Scientist: A phenylalanine sits on a strand of our target, a calcium-binding protein from Nostoc sp., and a 73-residue minibinder is modelled around it.

The target sequence is: SIRDSFDVFDANSTQSSIFNKNTVTFLNDLNNNVNGFDNSADVINGQGGNDYINGKSGNDLLRGGDGNDTLVGSAGDDILIGGKGSNNLSGGAGNDILIVGDYDTDYSFDDQEQNDILYGGSGNDQFIFQSYSTNNIIIDFNQSEDELILTNVLKSEGYTGSNPISDGYLKFVQSGTATKVNTYYNETLVTLNNFTATNLVIGTNVIV

The starting binder is: RAILHIKLDPADPDSAAVQRLARALEPGVREVFDRPRRSGRPVDREEVLEAVRRVREENPPEGITLHLSFIQD

Modelled complex:
């Protein structure tokens, strides 16, 4: 059954009685600063505004929405979805999934996303690029633990082959101490800080 | 501008059914909020309720009651 209730709740509330375990929360379009509940699988959608969202412990799902958001998974196996704008995503401890962009069908979405900063943290983390994003940075990519997931961005560029490097759709470029991951149109999708380009291996830590 | 909290009761945080429903509710309800926000219109409470009902029908949770707290500025 479904029960409607009407509660008075201000936009900056951090009342624990509202953020009980097993809640799904859609924030307002203001700049919010919220925490999930420890040892809880929290689902939090920032909607609009420049939000700071910390899932705390538990396997959380955090969506920034529109605006320049900061998403912190903390402990647990978390899913962080940056959405539009320049976002800061930190997985924390555990096996996290960090998504640049969003799964929705708003095609104007990609034109507004620039300079996402991604930090996987400890554990086996996945960095997923949906499409049409540029100048993102992964601070701490670990060649033996983490994966770069490029399937969707290559598909969005029309790639249907099996060897995107030899086919000219993907290039790993050493730029000083960093590695640039460039796509077909010679745009830098993401820079891996302090990472040697020859340590990216399709089929191992890069999925196409 | 609106805030929606959906509390799943009984609140067993370790229940796979509760977690699965919570994870289905977010994408199922999100578009109801996104569409008015983009157009500047207020969120329609009845559309939120209909979206929640639709997710529930697609993910029938035995013994789980949903409590919606909806606040609009």
């Amino acid at each position: 059954s479904i029960r409607d209730s009407f509660d008075v709740f201000d936009a900056n509330s951090t009342q624990s009685s509202i953020f009980n375990k097993n809640t799904v929360t859609f924030l307002n379009d203001l700049n919010n600063n919220v925490n999930g509940f420890d040892n809880s699988a929290d689902v939090i959608n920032g909607q609009g505004g420049n939000d700071y969202i910390n899932g705390k412990s538990g396997n959380d799902l955090l969506r920034g929405g529109d605006g320049n958001d900061t998403l912190v998974g903390s402990a647990g196996d978390d899913i962080l979805i940056g959405g539009k704008g320049s976002n800061n995503l930190s997985g924390g401890a555990g096996n996290d999934i960090l998504i640049v962009g969003d799964y929705d069908t708003d095609y104007s979405f990609d034109d507004q996303e620039q300079n996402d900063i991604l930090y996987g943290g400890s554990g086996n983390d996945q960095f997923i690029f949906q499409s049409y994003s540029t100048n993102n940075i992964i601070i701490d990519f670990n060649q033996s633990e983490d994966e770069l997931i490029l399937t969707n961005v290559l598909k969005s560029e029309g790639y249907t082959g099996s060897n995107p490097i030899s086919d000219g759709y993907l290039k790993f470029v050493q730029s000083g101490t960093a590695t640039k991951v460039n796509t077909y149109y010679n745009e830098t999708l993401v820079t891996l800080n302090n990472f040697t380009a020859t340590n990216l291996v399709i089929g191992t830590n890069v999925i196409v | 501008r609106a805030i929606l909290h959906i509390k799943l009761d009984p609140a067993d945080p370790d229940s796979a059914a509760v977690q699965r429903l919570a994870r289905a509710l977010e994408p199922g309800v999100r578009e109801v909020f996104d569409r008015p926000r983009r157009s500047g219109r207020p969120v329609d409470r009845e559309e939120v309720l209909e979206a929640v009902r639709r997710v529930r029908e697609e993910n029938p949770p035995e013994g789980i009651t949903l409590h919606l707290s909806f606040i609009q500025d």

Colleague: That is target Phe26, touched by the binder's first strand and first helix. All structures and binding outcomes here are computed predictions, with no assay behind them. Each variant is built on and compared with the best design so far, the reference.

Scientist: Binder Lys7, on the first strand, touches target Asn20 and Thr23, while Ser69, on the second, grazes target Ser5 and Asp7. Is binding weaker or stronger with K7Y/S69R?

Colleague: Stronger, by prediction, so this becomes the reference. Tyr7 meets target Phe19 and Lys21, and Arg69 also reaches Phe19. Covering that aromatic ring may help, though neither substitution can be credited alone.

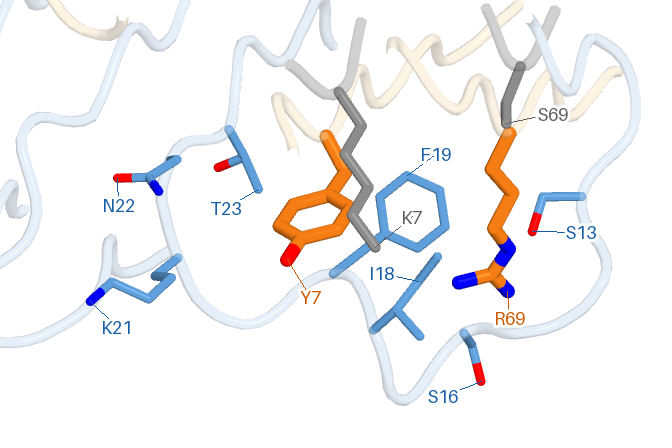
K7Y/S69R near target Phe19 and Lys21, with old side chains gray, new ones orange and target residues blue. Throughout, dashed lines are the polar contacts of just the one model drawn; the text follows the consensus of the predictions, so the two can differ.

Scientist: Binder Pro10, on the first strand, brushes target Asn22, and Arg56, in the second helix, has no steady partner. Is P10L/R56N predicted to strengthen or weaken binding?

Colleague: To weaken it greatly. No reliable pose emerges, so contacts cannot explain why.

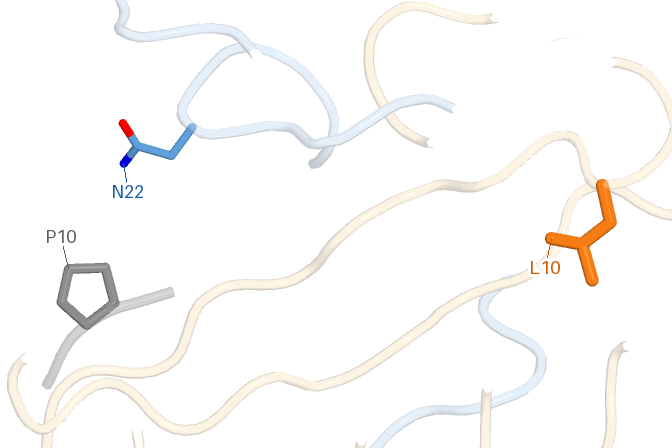
P10L beside target Asn22.

Scientist: Binder Ile3, on the first strand, touches target Leu27 and Asn28. Glu26, in the first helix, lies against target Phe26 and Val43, hydrogen-bonds to Asn45 and forms a salt bridge with Arg63. Is I3V/E26H worth pursuing?

Colleague: No, it is predicted to bind far worse, with an uncertain placement. Histidine lacks the negative charge that suits target Arg63, although shortening binder Ile3 may also contribute.

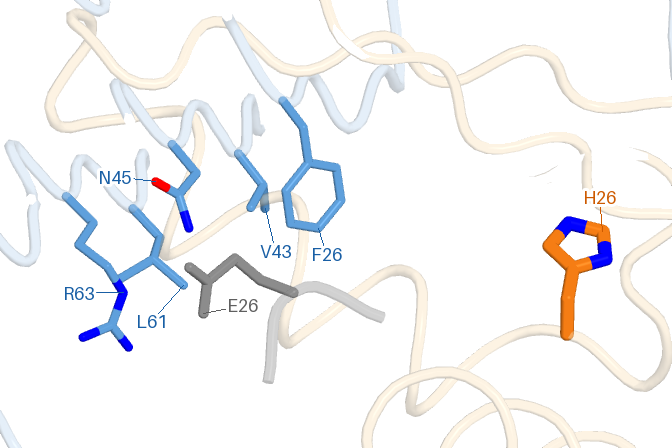
E26H near target Phe26, Asn45 and Arg63.

Scientist: Binder Leu8, on the first strand, touches target Asn22 and pairs with its backbone. Leu66, on the second, has no stable contact. Would binding suffer with L8N/L66W?

Colleague: Yes, predicted binding suffers badly, and no convincing complex forms. A polar asparagine or bulky tryptophan could disturb the binder's own packing.

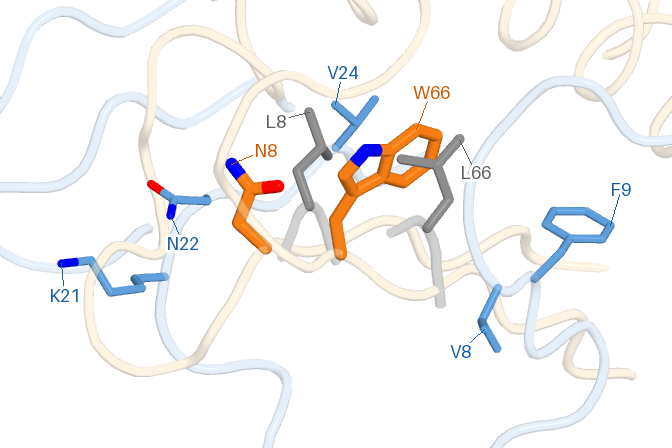
L8N/L66W with target Val8, Phe9, Asn22 and Val24.

Scientist: Binder Pro10 still brushes target Asn22, and Arg69 rests on target Phe19. How would you describe the impact of P10L/R69E?

Colleague: Strongly negative in the prediction, without a dependable pose. P10L recurs here, raising the possibility that proline's rigidity matters, but the charge reversal could also be responsible.

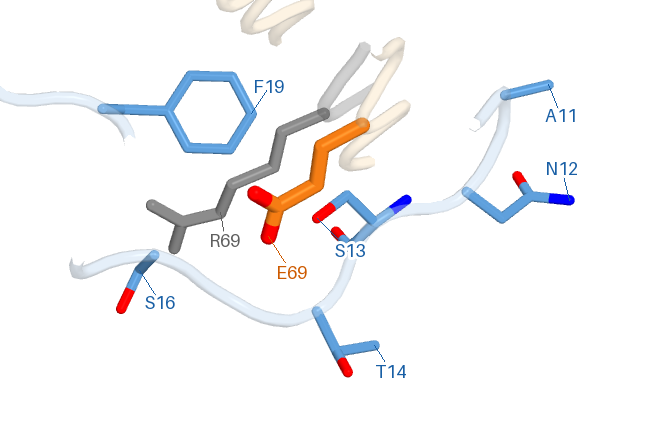
R69E near target Ala11 and Phe19.

Scientist: Binder Arg37, in the first helix, touches target Gln47 and forms salt bridges with Asp29 and Asp66. Binder Glu57, in the second, has no regular partner. Weaker or stronger with R37L/E57K?

Colleague: Much weaker, as modelled, and the placement is unresolved. Leucine cannot pair with those aspartates, a plausible cause, though E57K is not excluded.

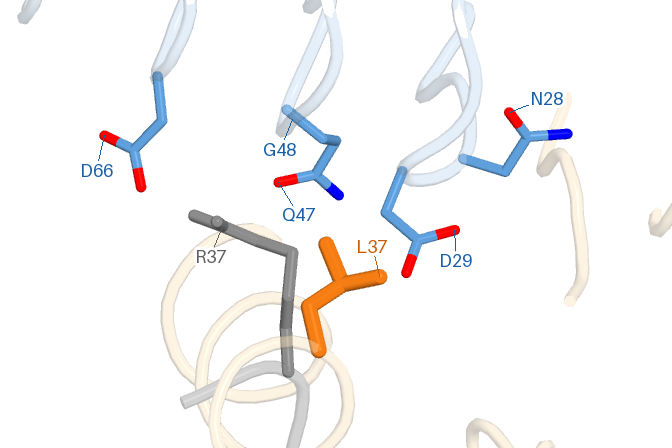
R37L near target Asp29, Gln47 and Asp66.

Scientist: Neither binder Pro27, in the first helix, nor Val52, in the second, consistently touches the target. Is P27A/V52I predicted to strengthen or weaken binding?

Colleague: To strengthen it, and both substitutions are kept. The pose shifts, Ile52 reaches target Phe6, and binder Arg1 gains backbone hydrogen bonds with target Asn28 and Asn32. Isoleucine offers more nonpolar surface, while removing proline may steady the helix.

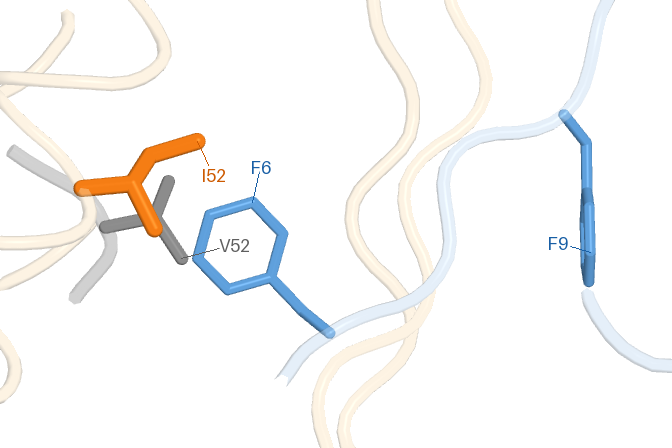
V52I near target Phe6 and Phe9.

Scientist: Binder Val29, in the first helix, sits against target Phe26. His67, on the second strand, hydrogen-bonds to target Asp7 and touches Ile18 and Phe19. Is V29G/H67E worth pursuing?

Colleague: No, computed binding is far worse, with no trustworthy pose. Glycine probably uncovers the ring and loosens the helix, and glutamate may repel target Asp7.

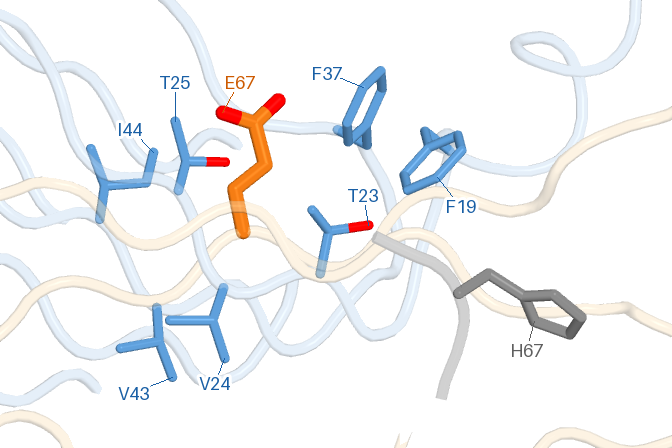
H67E with target Phe19, Thr23 and Thr25.

Scientist: Binder Tyr7 touches target Ile18, Phe19 and Lys21. Arg30, in the first helix, contacts target Phe26 and the like-charged Arg63, and pairs with Asp104. Would binding suffer with Y7P/R30L?

Colleague: Yes, severely, and the predicted complex is uncertain. Proline removes the aromatic ring and suits strands poorly, while leucine cannot form the salt bridge. Either could account for it.

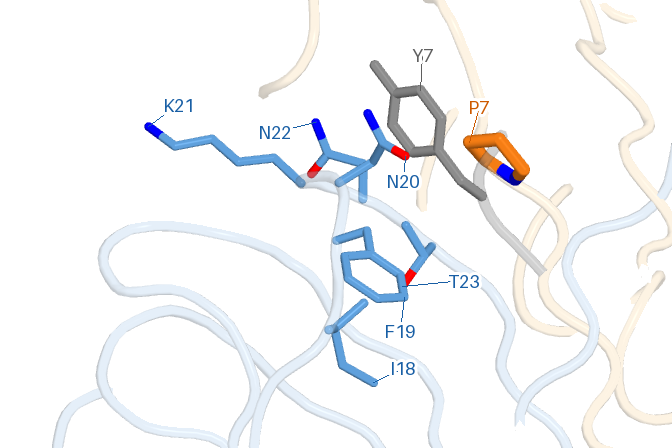
Y7P near target Ile18, Phe19 and Lys21.

Scientist: Binder Arg56 now skims target Ser5 and Phe6. Leu68, on the second strand, touches target Phe6 and Val8 and pairs with the backbone of Asp7 and Phe9. What is the impact of R56Y/L68I?

Colleague: Positive, by prediction, giving a new reference. Tyr56 and Ile68 both lie against target Phe6, and the backbone pairing survives. Aromatic packing and isoleucine's preference for strands may each help.

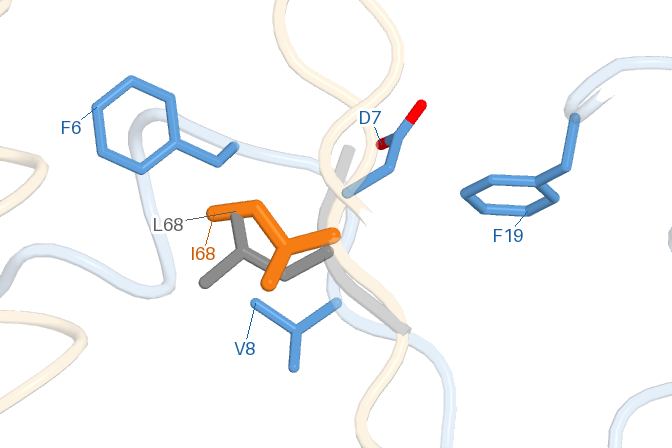
L68I near target Phe6, Asp7 and Val8.

Scientist: On the first strand, binder Arg1 pairs with the backbone of target Asn28, and Leu8 with that of target Asn22. Weaker or stronger with R1Y/L8Y?

Colleague: Far weaker in the prediction. Tyr1 keeps its backbone bonds and adds contact with target Asn32 and Val34. Tyr8 touches target Asn22 but loses its hydrogen bonds there, suggesting that added surface does not compensate for disrupted strand pairing.

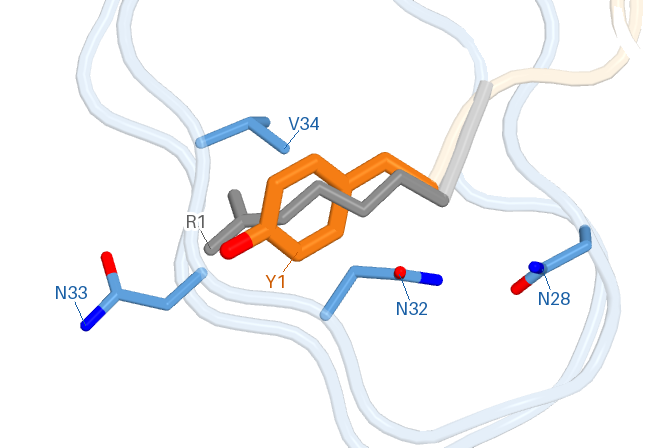
R1Y near target Asn28, Asn32 and Val34.

Scientist: Binder Pro10 grazes target Asn22, while Leu66 now rests on target Phe6 and pairs with the backbone of Asp7. Is P10Y/L66H predicted to strengthen or weaken binding?

Colleague: To weaken it sharply. Tyr10 only brushes target Lys21 and Asn22, and His66 loses both the Phe6 contact and the backbone bond. Histidine may be too polar there, though losing proline is again a suspect.

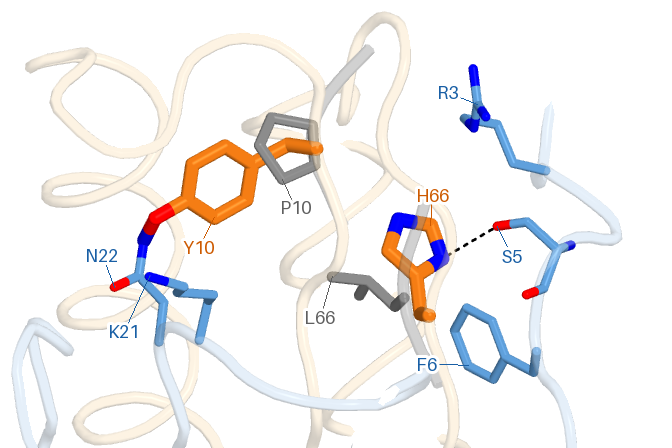
P10Y/L66H with target Arg3, Phe6, Lys21 and Asn22.

Scientist: Binder Ala11, in a loop, and Pro36, in the first helix, have no lasting target contacts. Is A11D/P36A worth pursuing?

Colleague: Yes, it is predicted to bind better and is carried forward. Neither new residue engages the target, although binder Ile3 regains contact with target Leu27. The contacts explain little; a more regular helix is one possibility.

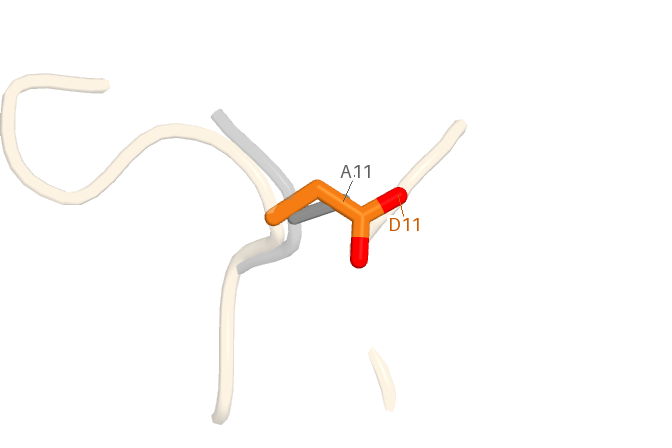
A11D, with no target residue close enough to be drawn.

Scientist: Binder Leu49, in the second helix, touches target Ile2, and Leu66 touches target Phe6. Would binding suffer with L49F/L66N?

Colleague: Yes, modelled binding drops steeply. The pose shifts, Phe49 scarcely reaches target Ile2, and Asn66 trades the Phe6 contact for a backbone hydrogen bond with target Ser5. The leucines probably fit this nonpolar patch better.

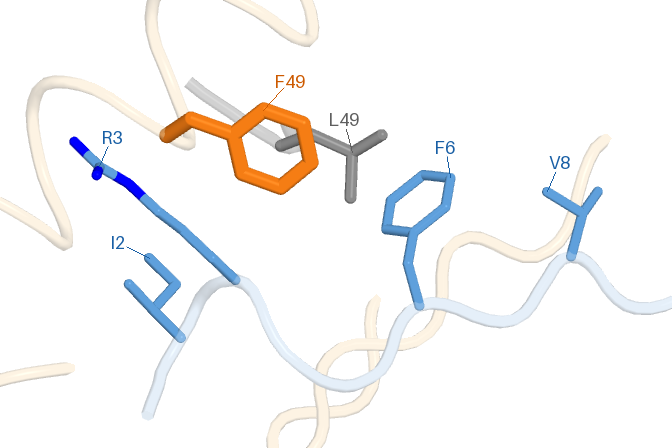
L49F near target Ile2, Phe6 and Val8.

Scientist: Binder Ala2, on the first strand, lightly touches target Thr25, Phe26 and Leu27. Arg45, in the second helix, forms a salt bridge with target Asp10. How would you describe the impact of A2V/R45L?

Colleague: Positive, as computed, and this becomes the reference. Val2 still makes only glancing contact, while Leu45 lies against target Arg3. Elsewhere, binder Tyr7 gains target Phe37 and binder Asp9 gains target Lys21, though some first-strand backbone bonds disappear. The salt bridge seems dispensable, perhaps offset by the new packing.

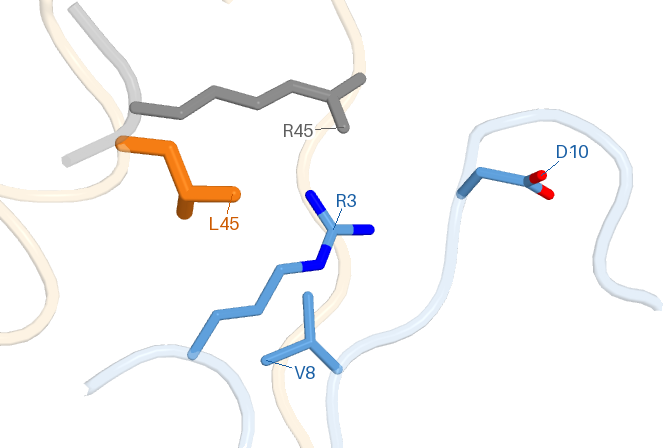
R45L near target Arg3, Val8 and Asp10.

Scientist: Binder Val29 touches target Phe26, and Leu49 now nestles among target Ile2, Arg3, Phe6 and Val8. Weaker or stronger with V29F/L49M?

Colleague: Much weaker, by prediction, with no settled pose. Both replacements are nonpolar, so shape may be the issue: phenylalanine could crowd the target's ring, or flexible methionine could fit less snugly.

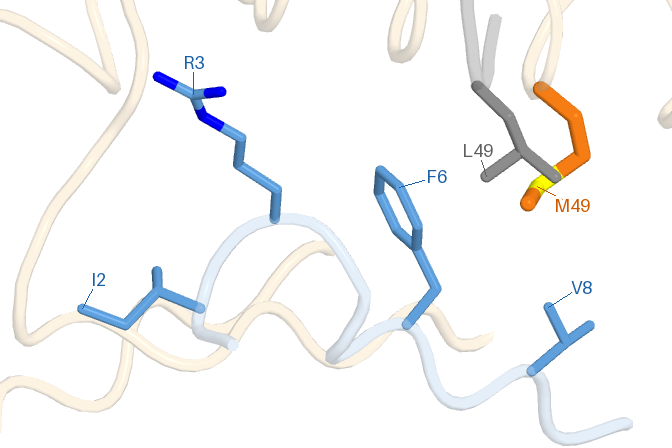
L49M near target Ile2, Arg3, Phe6 and Val8.

Scientist: In the first helix, binder Arg23 touches target Leu61. Binder Glu26 covers target Val24, Phe26 and Val43 while bonding to Asn45 and Arg63. Is R23I/E26T predicted to strengthen or weaken binding?

Colleague: To weaken it greatly. Ile23 loses steady contact, and Thr26 only grazes the former partners, without the hydrogen bond or salt bridge. Both side chains may be too short, and threonine also lacks the charge.

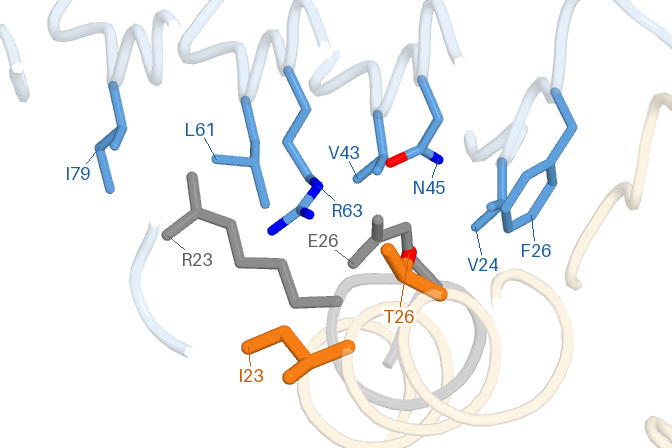
R23I/E26T near target Phe26, Asn45, Leu61 and Arg63.

Scientist: Binder Leu8 hydrogen-bonds through its backbone to target Asn22, and Glu26 retains its partners, including target Asn45 and Arg63. Is L8Y/E26V worth pursuing?

Colleague: No, expected binding is far worse, and the binder cannot be placed reliably. Valine cannot supply glutamate's polar bonds, and tyrosine may again disturb the strand pairing.

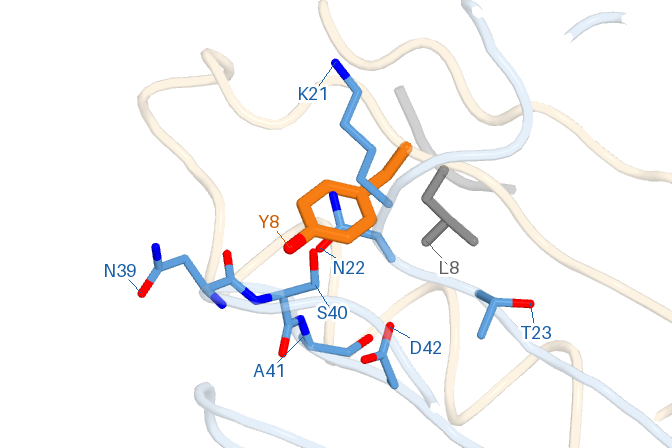
L8Y near target Asn22, Thr23 and Ala41.

Scientist: Which design is best overall?

Colleague: The one carrying A2V/K7Y/A11D/P27A/P36A/R45L/V52I/R56Y/L68I/S69R. It is predicted to bind far better than the start, with a confidently modelled interface.

Its sequence is: RVILHIYLDPDDPDSAAVQRLARALEAGVREVFDRARRSGRPVDLEEVLEAIRRVYEENPPEGITLHIRFIQD

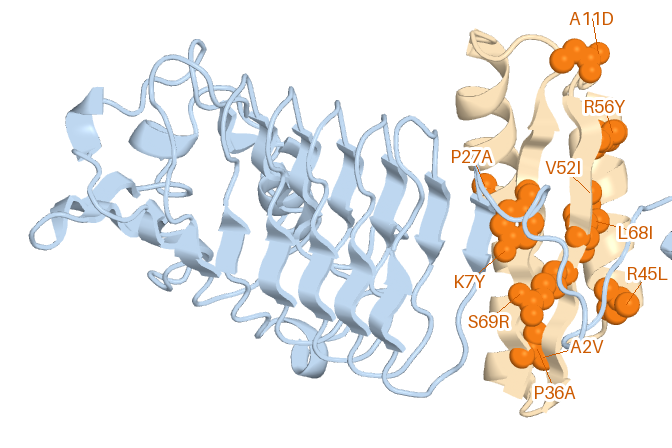
The whole final complex, with the target pale blue, the binder pale orange and side chains that differ from the start as orange spheres.

Scientist: What does this target want from a binder?

Colleague: The predictions favor backbone pairing along both binder strands: Leu4, Ile6 and Leu8 with target Phe26, Val24 and Asn22, and Ile68 and Phe70 with target Asp7 and Phe9. They also favor well-fitted nonpolar cover. Binder Leu4, Val29 and Phe33 surround target Phe26, and binder Leu49, Ile52 and Ile68 gather on target Phe6. The binder's aromatic Tyr7 and long Arg69 cover target Phe19.

Around those patches, the favored charges are complementary: binder Glu26 with target Arg63, binder Arg30 with target Asp104, and binder Arg37 with target Asp29. Within the first helix, the preferred designs have alanine in place of proline at 27 and 36.

Because substitutions come in pairs, individual blame remains an inference. Still, the predictions argue against replacing binder Glu26, Leu8 or Pro10, putting proline at 7, shrinking or enlarging Val29, removing the charge at 30 or 37, and exchanging the leucines at 49 and 66 for bulkier, more flexible or polar side chains.